An aspartate, perched on a strand among phenylalanines, marks this site on ribosomal RNA small subunit methyltransferase F. The binder is a nanobody, and both chains are numbered sequentially, with no antibody scheme. All structures are computed, and each outcome comes from comparing predicted interfaces, not from measurement.

Target: MPIPLKFLNESEKEKLVKQLEEQFGIKKIPWKIARFGKERIIIFSGDISDKEIFNLDKFSRIEGIGLYFAKIDEKTKDIRLSIEGAQLLRSQITKNIFELDEEQAEKWMMGQELNVATGKKGFFIMKFQDDFFGTGKISENKISNFIPKSRRLKYKESRIE

Starting nanobody: EVQLVESGGGVVQPGGSLRLSCVASRINFLFFKGAWYRQTPGNQRDWLATITYLGNIKYADSVKGRFTVSRDNAKNTVYLQMNSLRPEDTALYYCRDDRRDYWGQGTLVTVSS

Folding the sequences together gives this model.
């Protein structure tokens, strides 16, 4: 059974933006937004019409025409931005930012959890220098990592001393 | 041991284009803030552009719209695409790690008829 791509109407978009404002200070998302499956949020740039996207969905190519933006926890409604989502909206992100040092940034991009007590809890945007490396979940003694395997550093060369 | 090696310089007519490359070795590219500078004889090096690991880009006003910086993290390479070249773009072009202050040796671009 194909799970159809469902565009968000204005009310659904307003709820999404309200949650992102509460979590990260984001006030607008200037793209078409669709939900894929139960938890994934996809954005589309350019002039792609609803009819064009509907036709592409018939061929199971929907993720190939849009950008994975965020994942929503169905129970809590907490939103986890992808790396691309955080980078695209970085000028609007004003709260719940965790600043990575060099060692933490390298571990983070290799897909590792960070073993650190921060005194904070919840979802945070992970920042190193001017770049936003997606979202982490801070708990008592760690920051959980959601960097997808395809985006992780894989070279021994990335650890040059 | 860190090495930045620029290439792609040469002689080109006004209005032409060149693409410069900078290959970095023995450096953690996650930390590499790629930058391009240029220098004419008797002058200080002029900053042209920077690009971060995830592609946050800044340009000097003098080249905005004509030059495009990009990077390929898998190849440890930063590029400078130069279009609509003018004689005043003649210079030695340097790649730099703006975060750690490493410099390449430069590649010469000459714009002349």
């Amino acid at each position: 059974m194909p799970i159809p791509l469902k565009f968000l109407n204005e009310s659904e978009k307003e709820k999404l933006v309200k949650q992102l404002e509460e979590q990260f200070g984001i006030k607008k998302i200037p793209w078409k937004i669709a939900r894929f499956g139960k938890e994934r949020i996809i954005i589309f740039s350019g002039d792609i019409s609803d009819k064009e996207i509907f036709n592409l969905d018939k061929f199971s190519r929907i993720e190939g025409i849009g950008l994975y933006f965020a994942k929503i926890d169905e129970k809590t409604k907490d939103i986890r931005l992808s790396i691309e989502g955080a980078q695209l909206l970085r000028s609007q992100i004003t709260k719940n930012i965790f600043e990575l040092d060099e060692e933490q940034a390298e571990k983070w991009m290799m897909g590792q959890e960070l073993n650190v007590a921060t005194g904070k809890k919840g979802f945070f945007i992970m920042k190193f220098q001017d770049d936003f490396f997606g979202t982490g979940k801070i708990s008592e003694n760690k920051i959980s990592n959601f960097i997808p395997k395809s985006r992780r550093l894989k070279y021994k060369e990335s650890r040059i001393e | 041991e860190v090495q930045l090696v620029e290439s792609g310089g040469g002689v080109v007519q006004p209005g032409g284009s060149l693409r410069l490359s900078c290959v970095a070795s023995r450096i953690n590219f996650l930390f590499f803030k790629g930058a391009w500078y240029r220098q004419t004889p008797g002058n200080q090096r002029d900053w042209l552009a920077t690009i971060t690991y995830l592609g946050n880009i800044k340009y000097a006003d003098s080249v905005k719209g004509r030059f495009t910086v990009s990077r390929d993290n898998a190849k440890n390479t930063v590029y400078l695409q130069m279009n609509s070249l003018r004689p005043e773009d003649t210079a030695l072009y340097y790649c730099r790690d703006d975060r750690r202050d490493y410099w390449g040796q430069g590649t010469l671009v000459t714009v002349s008829s």

That aspartate, Asp131, hydrogen-bonds to the binder's CDR2 at Thr52 and the backbone of Tyr53 and Leu54. CDR1 lays Leu30 and Phe31 across a target helix and the strand residues Phe128 and Phe133. In CDR3, Arg99 and Arg100 form salt bridges with the target's Glu102.

The first step is F31S/N56V. The binder's Phe31 rests against the target's Glu102 and Phe128, while Asn56 in CDR2 hydrogen-bonds to target Arg90 and the Asp130 backbone. What the pair produces is weaker predicted binding, so the start remains the running best. Ser31 and nearby Asn28 gain hydrogen bonds to target Glu102, but Val56 only leans on Arg90. Losing the asparagine's polar contacts plausibly outweighs the gains.

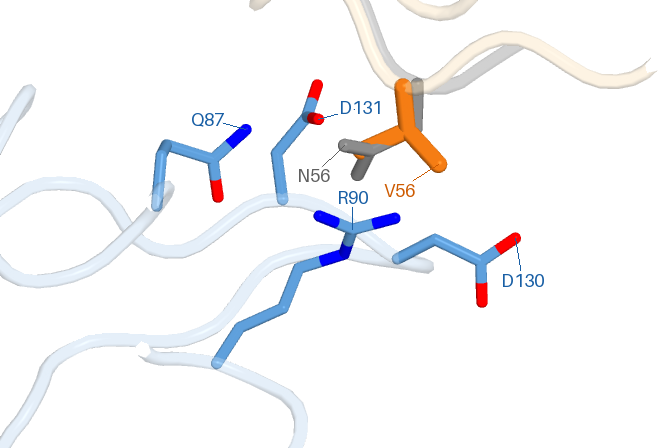
N56V, with the old side chain gray, the new one orange, and target Gln87, Arg90, Asp130 and Asp131 blue. These views use one predicted model apiece and draw its polar contacts as dashes; the description keeps to bonds found in a majority of the models.

Next is L30I/Y53F. The binder's Leu30 sits among target Ala105, Glu106, Met109, Phe133 and Leu153, and its Tyr53 ring meets target Phe133. The short version: likely worse binding, and neither edit is kept. Phe53 adds contact with Leu153, while Ile30 trades Ala105 and Phe133 for Phe128. The altered branching may fit less well in this setting, though the edits cannot be separated.

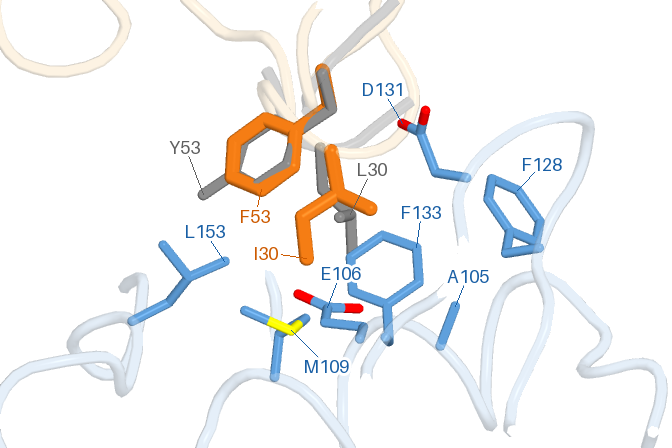
L30I/Y53F beside target Ala105, Met109, Phe128, Phe133 and Leu153.

L30I/F31S/R99Y/R100K revisits those two CDR1 positions and replaces both arginines paired with target Glu102. This variant gains predicted affinity and becomes the running best. Ser31 hydrogen-bonds to target Glu102 and, through its backbone, Gln129. Asn28 also bonds to Glu102, Lys100 keeps its salt bridge, and Tyr99 lies against Glu102 and Phe128, while Ile30 covers less than leucine did. Both CDR1 edits have appeared in losing variants, so the combination seems to matter.

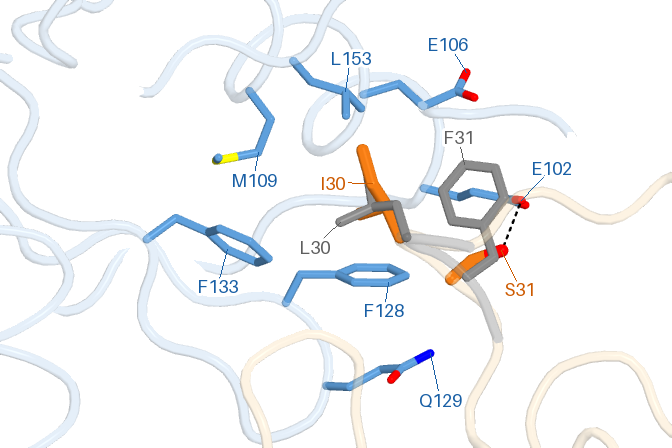
L30I/F31S beside target Glu102, Glu106, Met109, Phe128 and Gln129.

N28G/T52A/Y53W/G55L alters the binder's Asn28, bonded to target Glu102, and three CDR2 residues around target Asp131. Modelled in the complex, this is a strongly affinity-reducing change, and it is dropped. The nanobody cannot be placed reliably. Lost hydrogen-bonding groups and added bulk are both reasonable suspects.

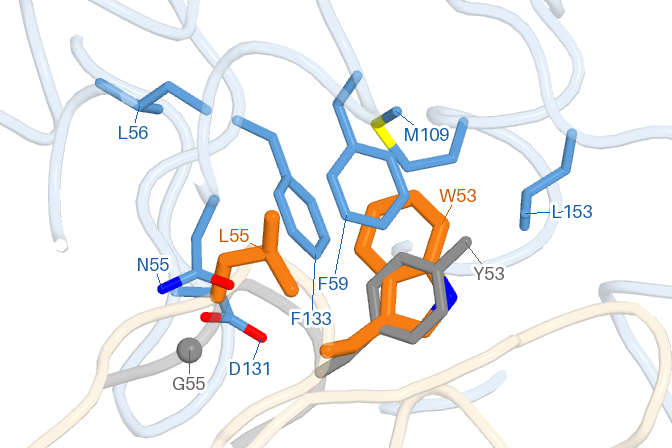
Y53W/G55L beside target Phe59, Asp131, Phe133 and Leu153.

In L54T/K100E, the old leucine nestles against target Ile83, Gln87, Asp131 and Phe133, and the lysine pairs with Glu102. If these edits were made, binding would probably be badly compromised, so the running best stands. No dependable arrangement emerges. Threonine offers less nonpolar surface and glutamate would face a like charge, so either could be responsible.

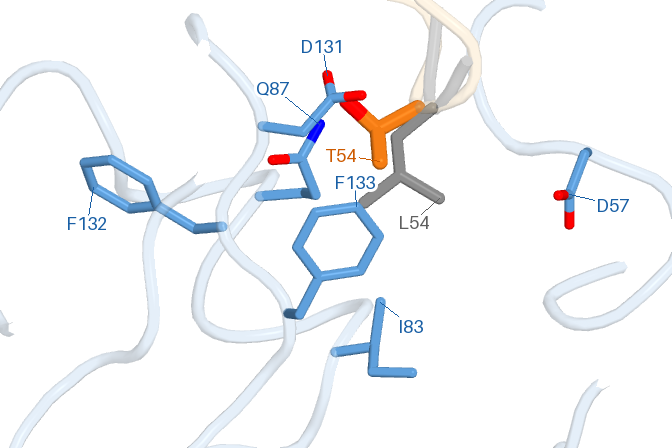
L54T, overlaid on the earlier pose, with target Ile83, Gln87, Asp131 and Phe133.

G55P replaces a CDR2 glycine that only grazes target Asp131. The edit strongly disfavors predicted binding and is discarded. The nanobody shifts, and although Pro55 makes a backbone hydrogen bond to target Gln87, Asn56 loses its bonds to Gln87 and Asp131, and Ser31 its bond to Gln129. Proline probably cannot adopt the backbone shape this turn needs.

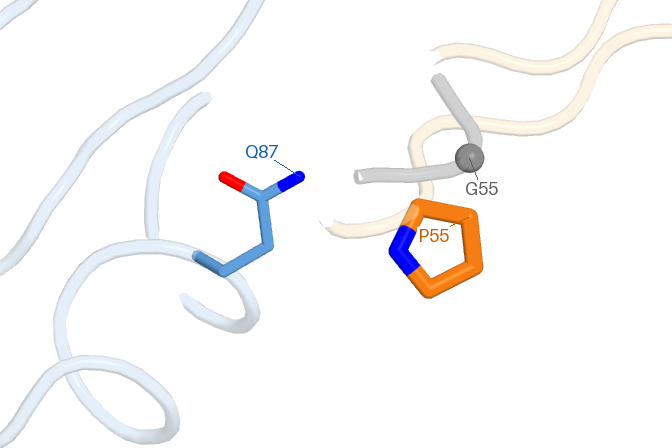
G55P beside target Gln87.

R26K/N28Y/L54M/N56G spans two loops. Binder Arg26 brushes the target's tail at Ile160 and Glu161, Asn28 bonds to Glu102, Leu54 lies by Phe133, and Asn56 links target Gln87, Arg90, Asp130 and Asp131. What this set produces is much weaker predicted binding, and it is left behind. Lys26 and Tyr28 find hydrogen bonds on the tail, and Met54 keeps the leucine's partners, but Gly56 gives up the whole polar network. That loss is the likeliest cause, though it is not isolated.

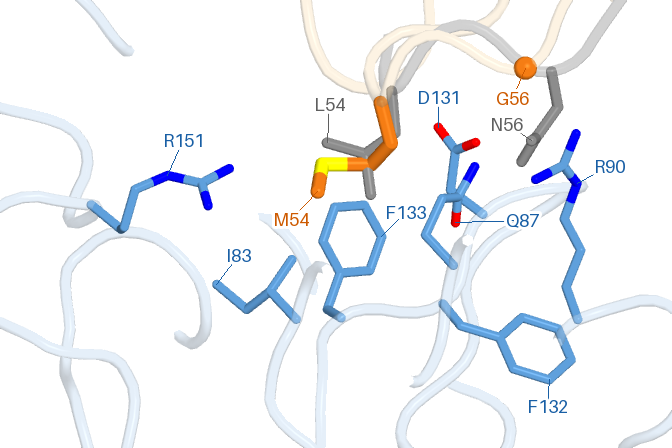
L54M/N56G beside target Ile83, Gln87, Arg90, Asp131 and Phe133.

R26L/F29L/N56Y/K100H replaces the binder's loosely engaged Arg26, its Phe29, which has no steady partner, the networked Asn56 and the salt-bridging Lys100. In short, binding is likely far worse, and nothing carries forward. The complex is too uncertain to read, but tyrosine may crowd the asparagine's niche, and a mostly neutral histidine would pair poorly with target Glu102.

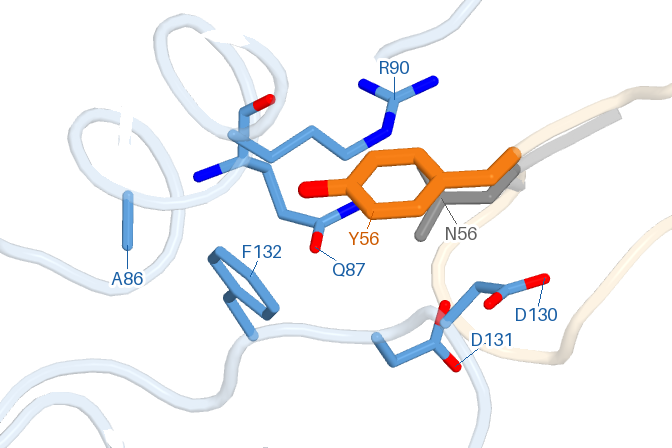
N56Y, overlaid on the earlier pose, with target Gln87, Arg90, Asp130 and Asp131.

F29L/Y53F changes that idle CDR1 phenylalanine and the CDR2 tyrosine lying on target Phe133. The variant gains affinity in the prediction and becomes the running best. Leu29 contacts target Ser158 and Ile160, and CDR1 now pairs backbone to backbone with the tail: Leu29 with Ser158, and Arg26 and Ile27 with Ile160. Phe53 again reaches target Leu153. Since Y53F made that contact in a losing variant too, the tail pairing is the more tempting explanation, although neither edit is tested alone.

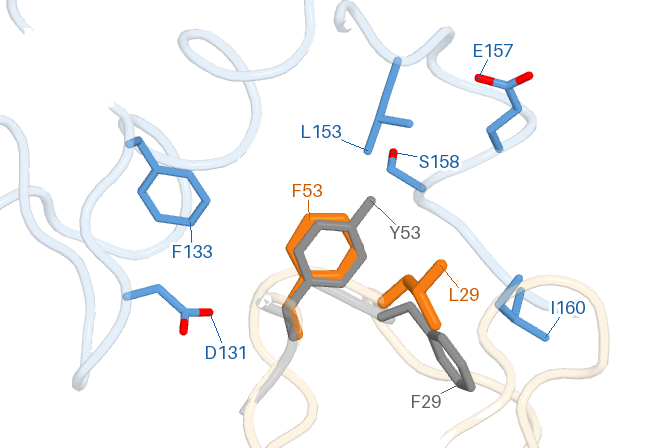
F29L/Y53F beside target Phe133, Leu153, Ser158 and Ile160.

N28Y now comes alone, replacing an asparagine that bonds to target Glu102 and rests against Arg159. In the modelled complex this is a sharply affinity-reducing change, so Asn28 stays. No trustworthy placement is found. A small polar side chain probably suits this spot between helix and tail better than a ring.

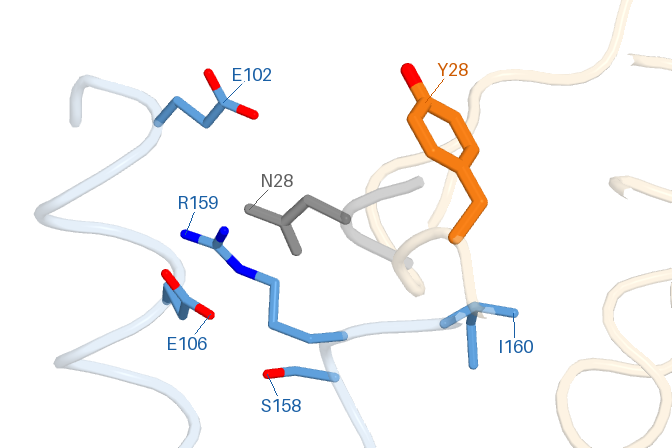
N28Y, overlaid on the earlier pose, with target Glu102, Glu106 and Arg159.

I27V/N28G/L29I/I30L rewrites the CDR1 stretch that holds the target's tail and helix. With these edits, binding would probably be severely compromised, and the running best is unchanged. The nanobody moves, Val27 and Gly28 have no lasting partners, and the backbone bonds to target Ser158 and Ile160 vanish. Leu30 adds target Phe133, apparently too little to offset releasing the tail.

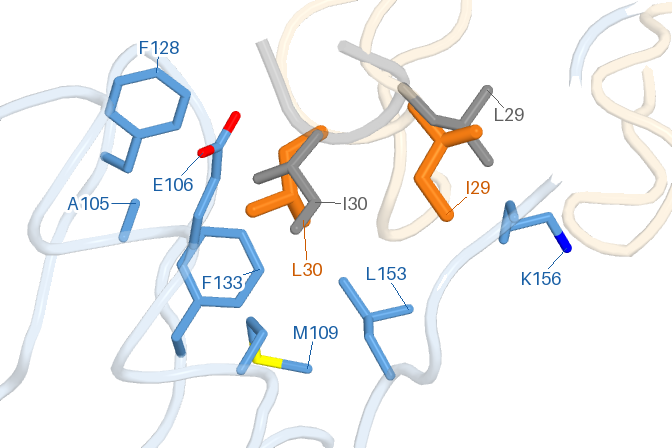
L29I/I30L beside target Ala105, Glu106, Met109, Phe133 and Leu153.

L54D exchanges the CDR2 leucine that touches target Gln87, Asp131 and Phe133. It is predicted to disfavor binding heavily and is not kept. The binding geometry becomes uncertain. Presumably a carboxylate is costly to bury against an aromatic ring and beside another aspartate.

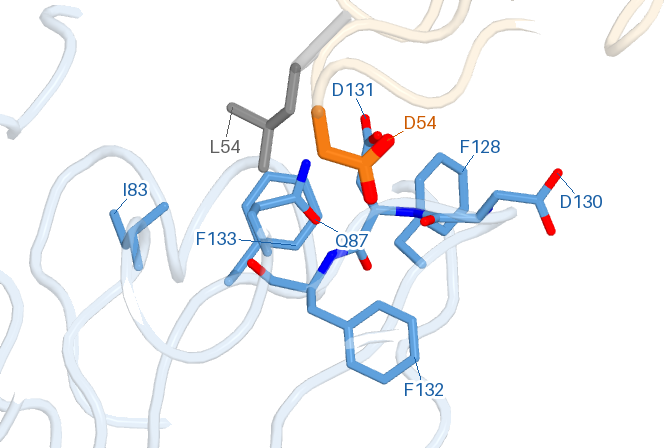
L54D, overlaid on the earlier pose, with target Ile83, Gln87, Asp131 and Phe133.

N56K replaces the amide bonded to target Gln87, Arg90, Asp131 and the Asp130 backbone. The result is far weaker predicted binding, so the asparagine remains. There is no reliable complex to inspect. Despite the nearby acids, lysine is probably too long, and it cannot accept a hydrogen bond from Arg90.

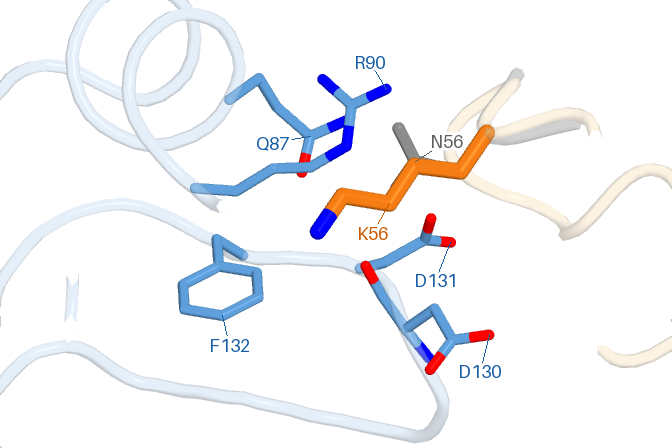
N56K, overlaid on the earlier pose, with target Gln87, Arg90, Asp130 and Asp131.

N56W puts an indole among the same partners. The short version: likely much worse binding, and the edit is set aside. Again the nanobody finds no convincing position. Every replacement tried here fits the idea that the niche needs a compact group that both donates and accepts hydrogen bonds.

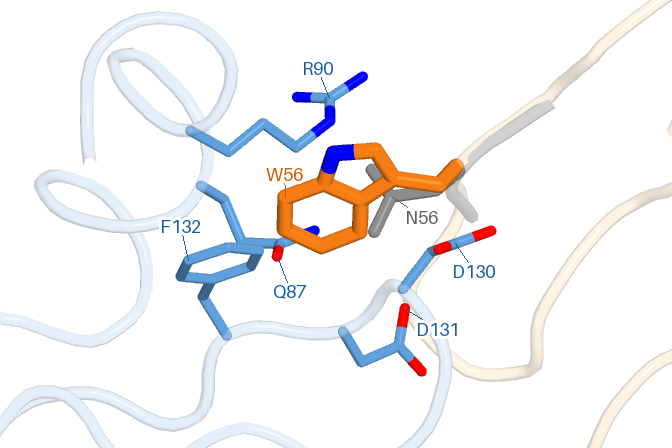
N56W, overlaid on the earlier pose, with target Gln87, Arg90, Asp130 and Asp131.

S31E changes the CDR1 serine that bonds to target Glu102 and Gln129 and sits against Phe128. This variant loses a great deal of predicted affinity, so Ser31 stays. Its contacts cannot be assigned, but repulsion from Glu102 is a natural inference.

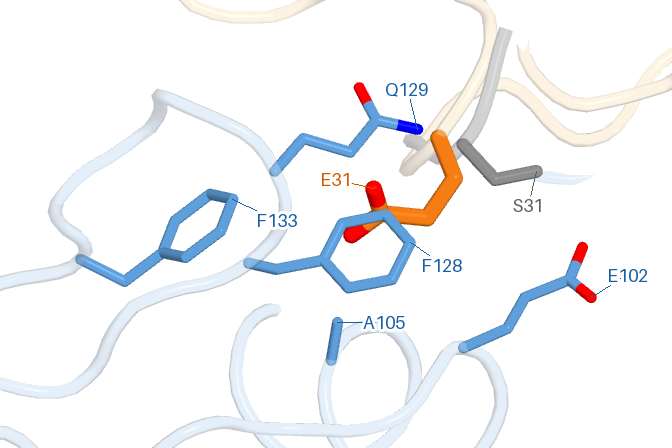
S31E, overlaid on the earlier pose, with target Glu102, Phe128 and Gln129.

D101K reverses the charge of a CDR3 residue with no persistent target contact. For the complex, this is computed to be an affinity-enhancing change, and it joins the running best. Lys101 has no steady partner either, though binder Ile30 gains target Ser158 and Phe53 gains Phe59. Direct contacts do not explain the result. A more positive loop may simply suit this acidic surface.

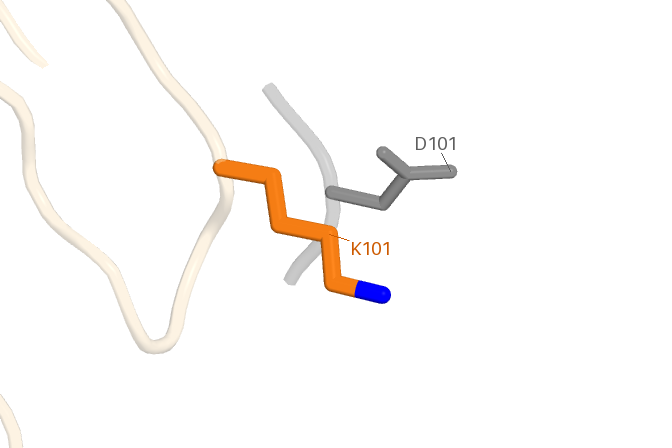
D101K, with no target residue close enough to be drawn.

The best design overall carries F29L/L30I/F31S/Y53F/R99Y/R100K/D101K. It has a confidently modelled interface and is predicted to bind far better than the start.

Final nanobody: EVQLVESGGGVVQPGGSLRLSCVASRINLISFKGAWYRQTPGNQRDWLATITFLGNIKYADSVKGRFTVSRDNAKNTVYLQMNSLRPEDTALYYCRDDYKKYWGQGTLVTVSS

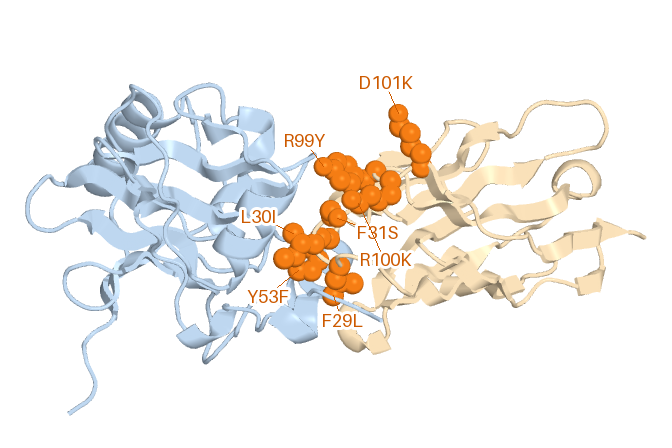
The final complex, with the target pale blue, the binder pale orange, and side chains that differ from the start as orange spheres.

The predictions favor a CDR2 fitted closely around target Asp131: Thr52 and Asn56 for hydrogen bonds, a flexible Gly55, and nonpolar Phe53 and Leu54 against the target's Phe59 and Phe133. In CDR1 they favor small, neutral, polar residues at 28 and 31 facing target Glu102, an aliphatic residue at 30 against the helix, and Leu29 in a stretch whose backbone pairs with the target's tail. In CDR3 they favor Tyr99 beside lysines at 100 and 101, although of all the retained edits only D101K is tested alone. They argue against acids at binder positions 31 and 54, and probably 100, against proline at 55, and against trading the asparagine at 28 or 56 for something bulky or for glycine.